# Mutating a nanobody against ribosomal protein uL30

The surface we are looking at lies on the large ribosomal subunit protein uL30 from a Nitrososphaeria archaeon. It runs from an acidic N-terminal stretch, across a patch of aromatic and aliphatic side chains, to the edge of a helix.

The target sequence: MSEEPRCLLVVRLRGPSGTSEEIEYSLRLIRLKRSNWATLVRNEPSQLGLLRKVAPYVTWGEPDPKVLAAVLEKRAETWNGVPKEKAYEELGCRDALELATKVCSGEIDLKALWFRFKPYFRLHPPKGGLKRSIKRFYGDKGEAGYRGPAINDLVIRMV

The starting nanobody: QVQLQESGGGLVQAGGSLRLSCAASGTINSINTMGWYRQAPGKERELVASITSVGYANYADSVKGRFTISRDNAKNTVYLQMNSLKPEDTAVYYCAVRVVINPATYEKKRYWGQGTQVTVSS

Predicted structure:
């Protein structure tokens, strides 16, 4: 039916200092309270509207299941200290890769995912740093906004 | 501007195989999705298969298990391997790509190829 990706991997680049209340409110709605935090958003109009509003502060693209699996293993946090293996089982998955694959395909809804995992990933600053300005857009000598599959190259350096 | 060039169509006997190719050229910064649609005479154009930039494929039920979509991001090319072809697969096959044309607004535009005929004889 849909040819579009089911979800998008989003990373916050710019921190709260000097950021307007309106922008901070929008970033909090998608659960990105600090720089280097990441999340998944549905590829749906309301979520895309939020991304457009905060585009100078974030970067996003299509998640690769292998990269998302690494994020799940190394950075994801469950509710109430539940072991990740149990969270995978409760979602009908054997491991992080199967879960990541099903999330990326849309077989597992983000609402179901967030019932087991906190809806943000606290990532490490990217190893090797950022190569371009965080105040310009990707493809225009910067890091912000949509970067397509290159989001995965960035995120793997932050795991 | 994006131009799409399809190739690989033709006439084949039932049970045979064809491989379609579609190369995208022009001003291409970020292709979000690539796919194949088909339109048989008297019918509406329908999605056959699509694939995201990270390799997620979706298939119409009528082609699952017989068709395989793949893409080469370095060449901006999408392929459709069509096996076990049936007369019902006869149609004009159209390549389509969806490009993010503004990374700040996430604005997207779809481009279509000219189509390539696939005819499967009994």
């Amino acid at each position: 039916m849909s040819e579009e990706p089911r979800c998008l991997l989003v990373v916050r680049l710019r921190g709260p200092s000097g950021t307007s209340e309106e922008i901070e409110y929008s970033l909090r709605l998608i659960r990105l309270k600090r720089s280097n935090w990441a999340t998944l958003v549905r590829n749906e109009p309301s979520q895309l509207g939020l991304l457009r509003k905060v585009a100078p502060y974030v970067t996003w693209g299509e998640p690769d299941p292998k990269v998302l699996a690494a994020v799940l293993e190394k950075r994801a946090e469950t509710w109430n200290g539940v072991p990740k293996e149990k969270a995978y089982e409760e979602l009908g998955c054997r491991d992080a890769l199967e879960l990541a694959t099903k999330v990326c395909s849309g077989e597992i809804d983000l609402k179901a995912l967030w019932f087991r995992f906190k809806p943000y990933f606290r990532l490490h600053p990217p190893k090797g740093g950022l190569k371009r300005s965080i105040k310009r857009f990707y493809g225009d000598k910067g890091e912000a906004g949509y970067r397509g599959p290159a989001i995965n190259d960035l995120v793997i350096r932050m795991v | 501007q994006v131009q799409l060039q399809e190739s690989g169509g033709g006439l084949v006997q039932a049970g045979g195989s064809l491989r379609l190719s579609c190369a995208a050229s022009g001003t291409i910064n970020s292709i979000n999705t690539m796919g194949w649609y088909r339109q048989a005479p008297g019918k509406e154009r329908e999605l056959v298969a699509s694939i995201t930039s990270v390799g997620y494929a979706n298939y119409a039920d009528s082609v699952k298990g017989r068709f395989t979509i793949s893409r080469d991001n370095a060449k901006n090319t999408v392929y459709l391997q069509m096996n076990s072809l049936k007369p019902e697969d006869t149609a004009v096959y159209y390549c389509a790509v969806r490009v993010v044309i503004n990374p700040a607004t996430y604005e997207k535009k779809r481009y279509w190829g000219q189509g390539t005929q696939v005819t499967v004889s009994s």

All the complexes were modelled, and every binding outcome is a prediction from those models rather than a measurement. Residues are numbered sequentially along each chain, without an antibody numbering scheme.

At the start, the binder's framework met the target's N-terminus, CDR2 reached target E62 and P149, and CDR3 lay around target Y146.

## Trial 1: V54L

We begin in CDR2, where binder V54 rested against target E62 and P149. With V54L, the predicted verdict was a large impairment. The variant could not be placed reliably, so it is only an inference that leucine was too long for the space. Valine stayed.

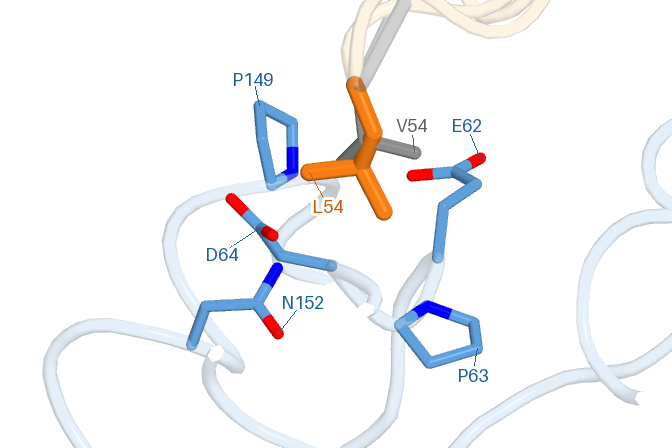
V54L laid onto the earlier design's pose near target E62 and P149, with the old side chain gray, the new one orange and target residues blue. Only one of the repeated predictions is pictured each time, with dashes for its possible hydrogen bonds; the text goes by what most predictions agree on, which may be fewer bonds.

## Trial 2: R98P

In CDR3, binder R98 formed salt bridges with target E3 and E4. Predicted affinity after R98P was about unchanged. Proline leaned on E3, and binder S50 gained a hydrogen bond to that residue's backbone, while binder S53 lost its bond to target E62. Gains may have offset losses, and the mutation was not kept.

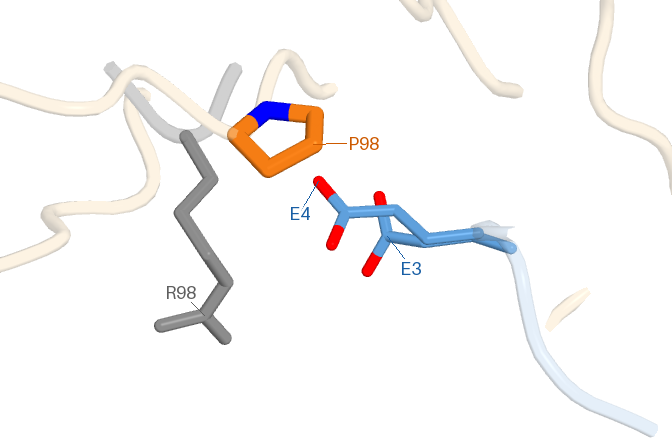
R98P beside target E3 and E4.

## Trial 3: R110V

Binder R110, also in CDR3, made a salt bridge with target E3. With R110V in place, the binder was expected to bind worse. No dependable pose emerged, but valine cannot pair with a carboxylate, which plausibly explains the loss. Arginine remained.

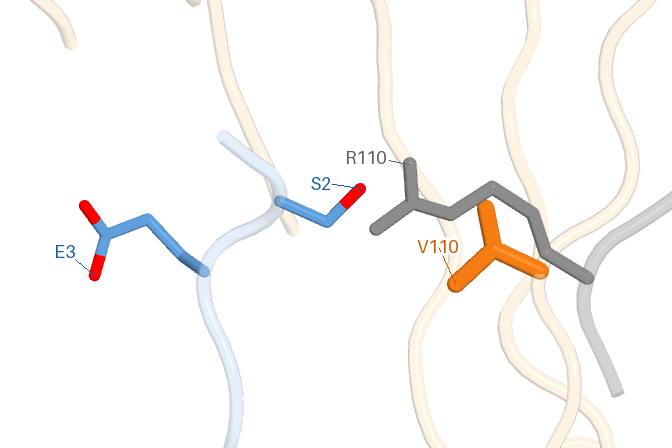
R110V near target S2 and E3.

## Trial 4: N32T

Over in CDR1, binder N32 hydrogen-bonded to target E62. With N32T, the modelled complex seemed about as tightly bound. Threonine touched target Y146 instead, while binder P103 stopped packing there. It looked like an even trade, and the starting design stood.

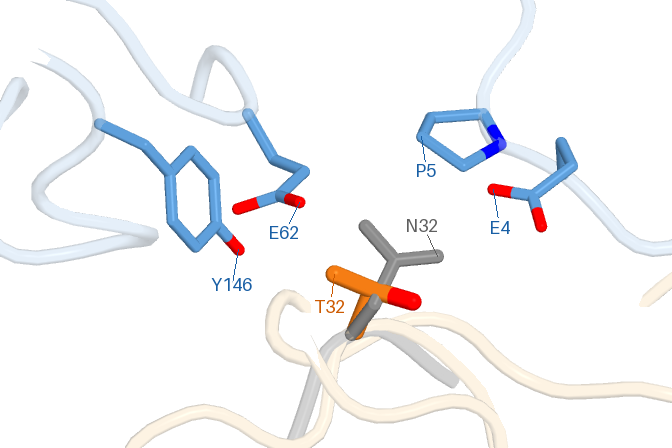
N32T among target E4, P5, E62 and Y146.

## Trial 5: S53Y/R110A

Binder S53 hydrogen-bonded to target E62 and touched P149, while binder R110 paired with target E3. Together, S53Y/R110A greatly weakened predicted affinity and left the pose uncertain. Crowding by tyrosine and the missing charge could both have contributed. Neither mutation went forward.

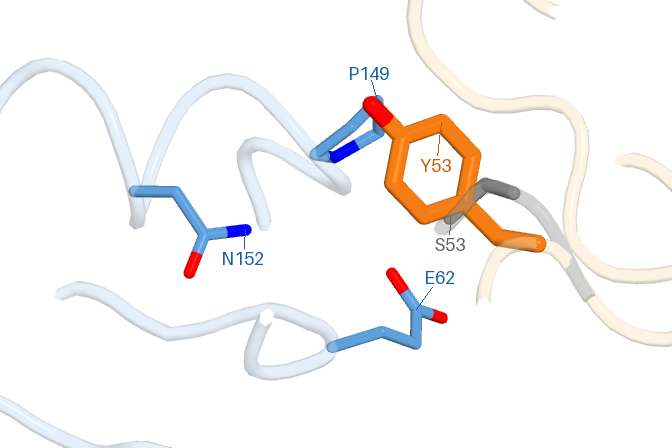
S53Y near target E62, P149 and N152.

## Trial 6: S53L

S53L changed only that serine beside target E62 and P149. The computed verdict was impairment, with no trustworthy pose to inspect. A bulky, nonpolar side chain probably fitted poorly next to the glutamate, and serine was retained.

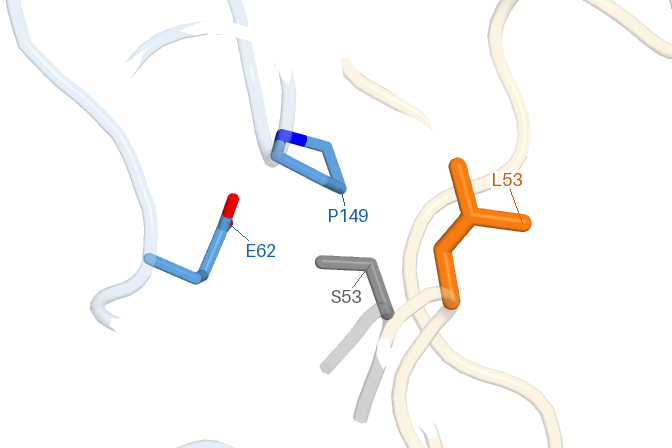
S53L beside target E62 and P149.

## Trial 7: P103F/Y106F

Back in CDR3, binder P103 lay against target Y146, their backbones hydrogen-bonded, and binder Y106 nestled among target L8, L48, W60 and Y146. Predicted affinity after P103F/Y106F was reduced. Placement was uncertain, and this trial could not separate the added ring from the missing hydroxyl. Both mutations were dropped.

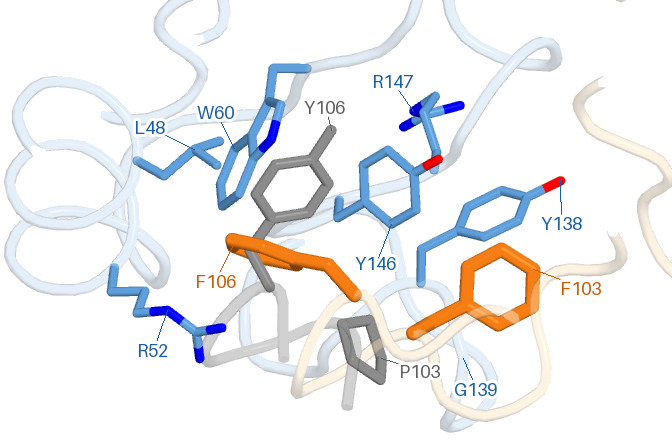
P103F/Y106F with target L48, W60, Y138 and Y146.

## Trial 8: N32S/V100T

Binder N32 bonded to target E62, and binder V100 touched target Y146. With N32S/V100T in place, the prediction was for poorer binding, and no clear pose resulted. Perhaps a polar threonine suited the aromatic neighbour less well, though the serine could also have been responsible. The starting design held.

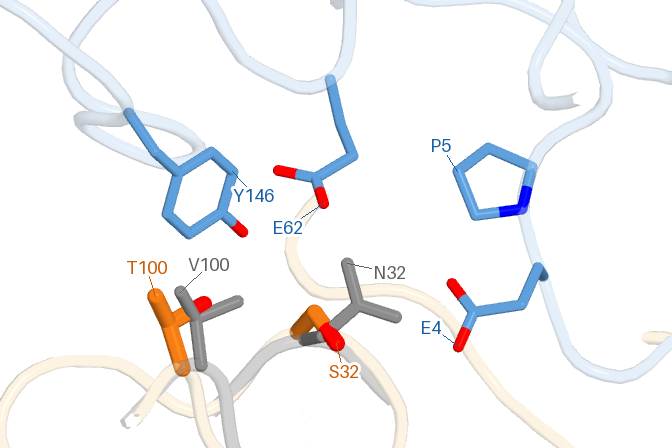
N32S/V100T near target E62 and Y146.

## Trial 9: P103R

P103R replaced the binder proline lying against target Y146. The modelled complex seemed more tightly bound. Arginine preserved the packing and the bond between backbones, added a hydrogen bond to the backbone of Y146, and reached target Y138. Nearby, binder T105 met target R52. A long side chain with a hydrogen-bonding tip probably used surface that proline could not reach. This became the best design so far.

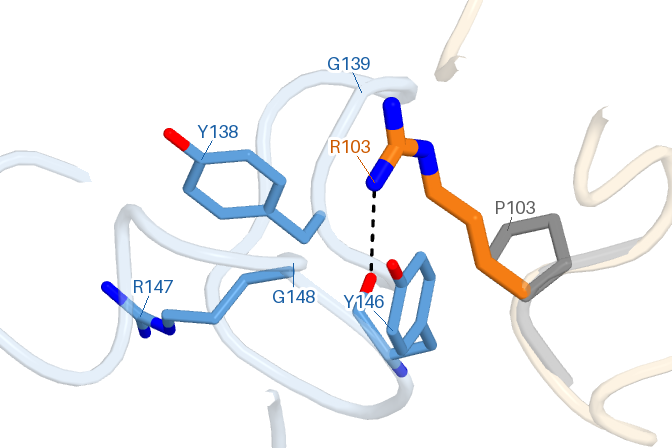
P103R with target Y138, Y146 and R147.

## Trial 10: S53R/R110S

On that new background, binder S53 contacted target E62 and P149, and binder R110 bridged to target E3. S53R/R110S sharply weakened computed affinity, leaving no reliable pose. Arginine might look attractive beside a glutamate, but its bulk, the loss of the bridge to E3, or both may have mattered more. The pair was discarded.

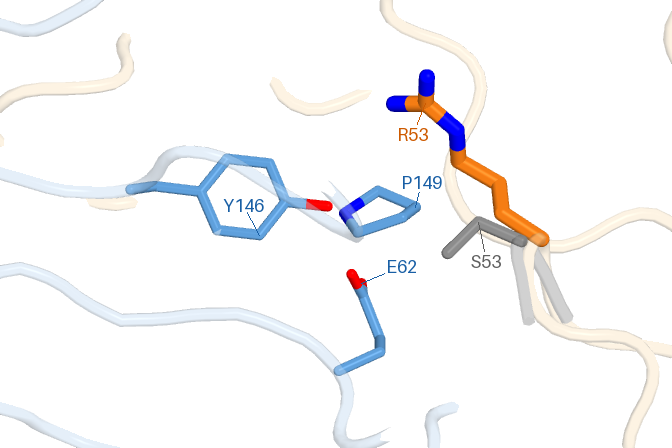
S53R near target E62, Y146 and P149.

## Trial 11: Y106F

Y106F removed just the hydroxyl from the binder tyrosine seated among target L8, L48, W60 and Y146. The predicted verdict was severe impairment, and the variant could not be positioned with confidence. The hydroxyl apparently mattered, although the tyrosine's packing contacts do not explain why. Y106 stayed.

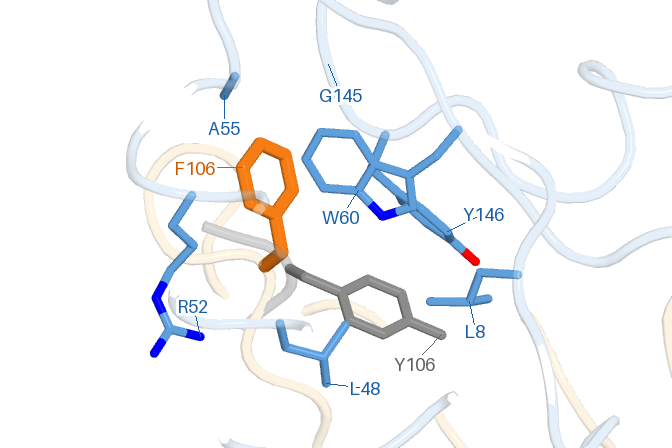
Y106F among target L8, L48, W60 and Y146.

## Trial 12: N32V/N58D

Binder N32 still bonded to target E62, while binder N58, in CDR2, now rested on target M1. Predicted affinity after N32V/N58D was improved. Valine settled against target P5, and aspartate only grazed target M1, S2 and R6. Binder T33 and S50 gained hydrogen bonds to the backbones of target E3 and S2, respectively.

The N-terminal stretch may have been better seated, though neither mutation can take the credit alone. Both joined P103R in the best design so far.

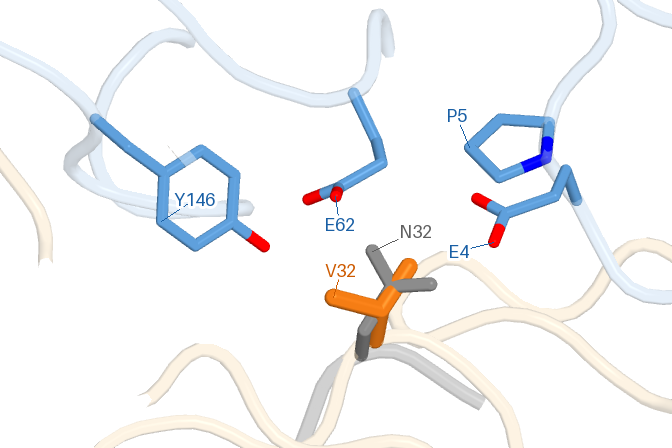
N32V among target E4, P5, E62 and Y146.

## Trial 13: D58L

Binder D58 made only glancing contact with target M1, S2 and R6. With D58L in place, the binder was expected to hold the target less well. Leucine touched target S105 instead, binder V32 lost target P5, and binder T33 lost its bond to target E3. Aspartate may have helped position the N-terminus, perhaps by attracting R6, and it was kept.

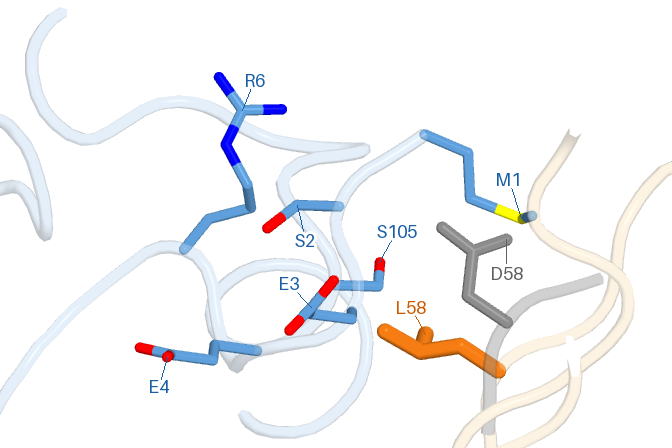
D58L with target M1, S2, R6 and S105.

## Trial 14: S50T/R110Y

Binder S50 bonded to the backbone of target S2 and touched E3, the salt-bridge partner of binder R110. With S50T/R110Y, the modelled complex seemed more loosely bound. Threonine kept the bond to S2 and tyrosine hydrogen-bonded to E3, but neither position 110 nor binder R98 now formed a salt bridge with E3. Lost charge pairing is a plausible cause, though threonine may have contributed. Neither mutation was adopted.

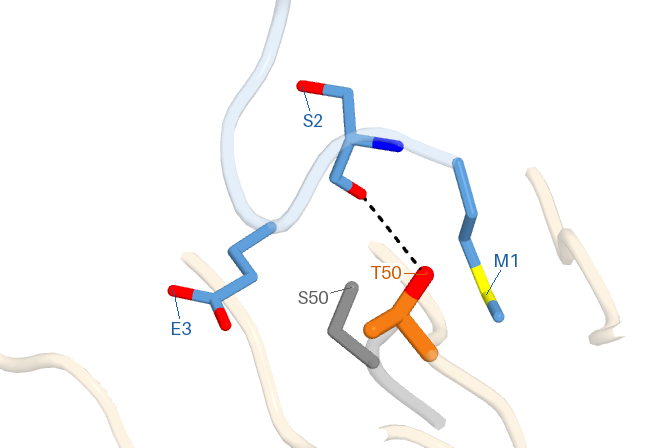
S50T beside target M1, S2 and E3.

## Trial 15: D58N/R103P

D58N/R103P restored starting residues where binder D58 skimmed the target's N-terminus and binder R103 engaged target Y138 and Y146. The pair weakened predicted affinity. Asparagine lay on target M1, proline kept only the backbone bond to Y146, and binder T33 and S50 lost their bonds to the N-terminal backbone. Either site could explain the decline, so D58 and R103 both remain plausible contributors, and both stayed.

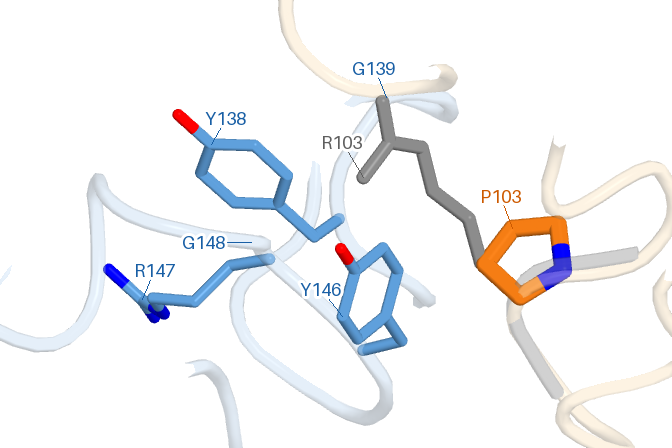
R103P with target Y138, Y146 and R147.

## Trial 16: Y56V

Binder Y56, in CDR2, had originally contacted target T101, C104 and S105, but by now it only brushed S105. With Y56V, the computed verdict was a large improvement. Valine tucked against target P65 and C104, and binder L47 gained contact with target S2. A compact, branched side chain probably fitted this nonpolar spot better than the long ring. This became the best design so far.

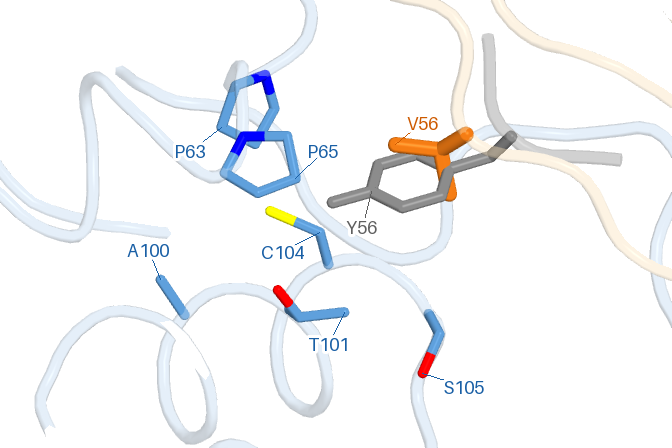
Y56V near target P65, C104 and S105.

## Trial 17: V32L

Binder V32 now touched target P5, E62 and Y146. Predicted affinity after V32L was essentially unchanged. Leucine kept P5 and Y146 and exchanged E62 for E4, suggesting room for either aliphatic side chain. Valine was retained.

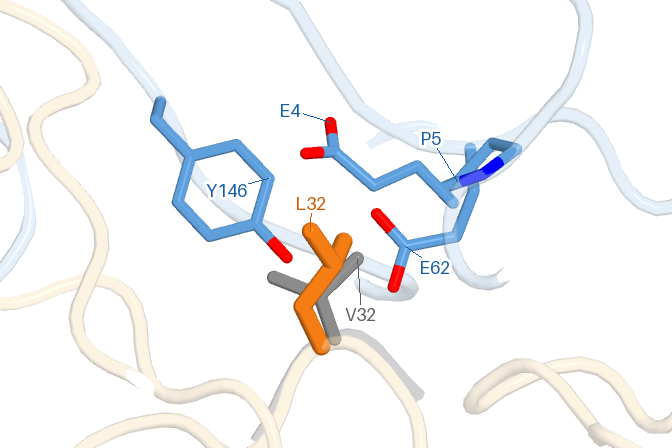
V32L among target E4, P5, E62 and Y146.

## N32V/Y56V/N58D/P103R

The best design overall carried N32V/Y56V/N58D/P103R and was predicted to bind far better than the start.

Its sequence: QVQLQESGGGLVQAGGSLRLSCAASGTINSIVTMGWYRQAPGKERELVASITSVGVADYADSVKGRFTISRDNAKNTVYLQMNSLKPEDTAVYYCAVRVVINRATYEKKRYWGQGTQVTVSS

Its interface was modelled with confidence. Here binder D58 touched target M1, hydrogen-bonded to the backbone of S2 and formed a salt bridge with R6.

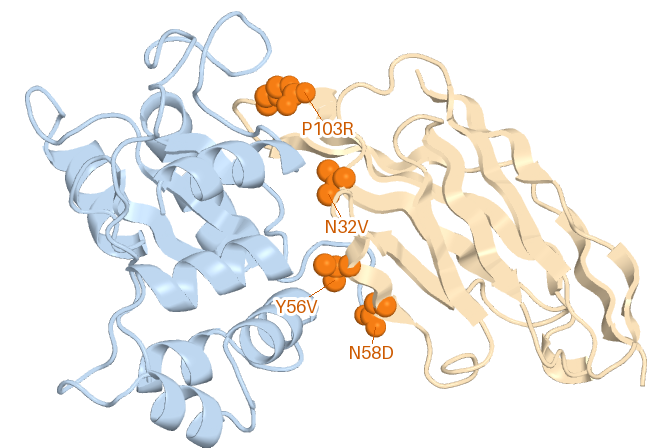
The whole final complex, with the target pale blue, the binder pale orange and the N32V/Y56V/N58D/P103R side chains as orange spheres.

So what does this target want from a binder? Around target Y146, the predictions favored tyrosine at binder position 106 and arginine at 103, reaching to target Y138. Along the N-terminus they favored complementary charges, with binder R110 facing target E3 and binder D58 facing target R6. Against target P65 and C104, they favored a compact nonpolar valine at 56. Binder position 32 was more permissive, with valine and leucine faring alike, and 98 tolerated proline despite losing its salt bridges.

The predictions argued against enlarging binder S53 or V54 beside target E62 and P149, removing the charge at 110, putting leucine at 58, or taking the hydroxyl from Y106.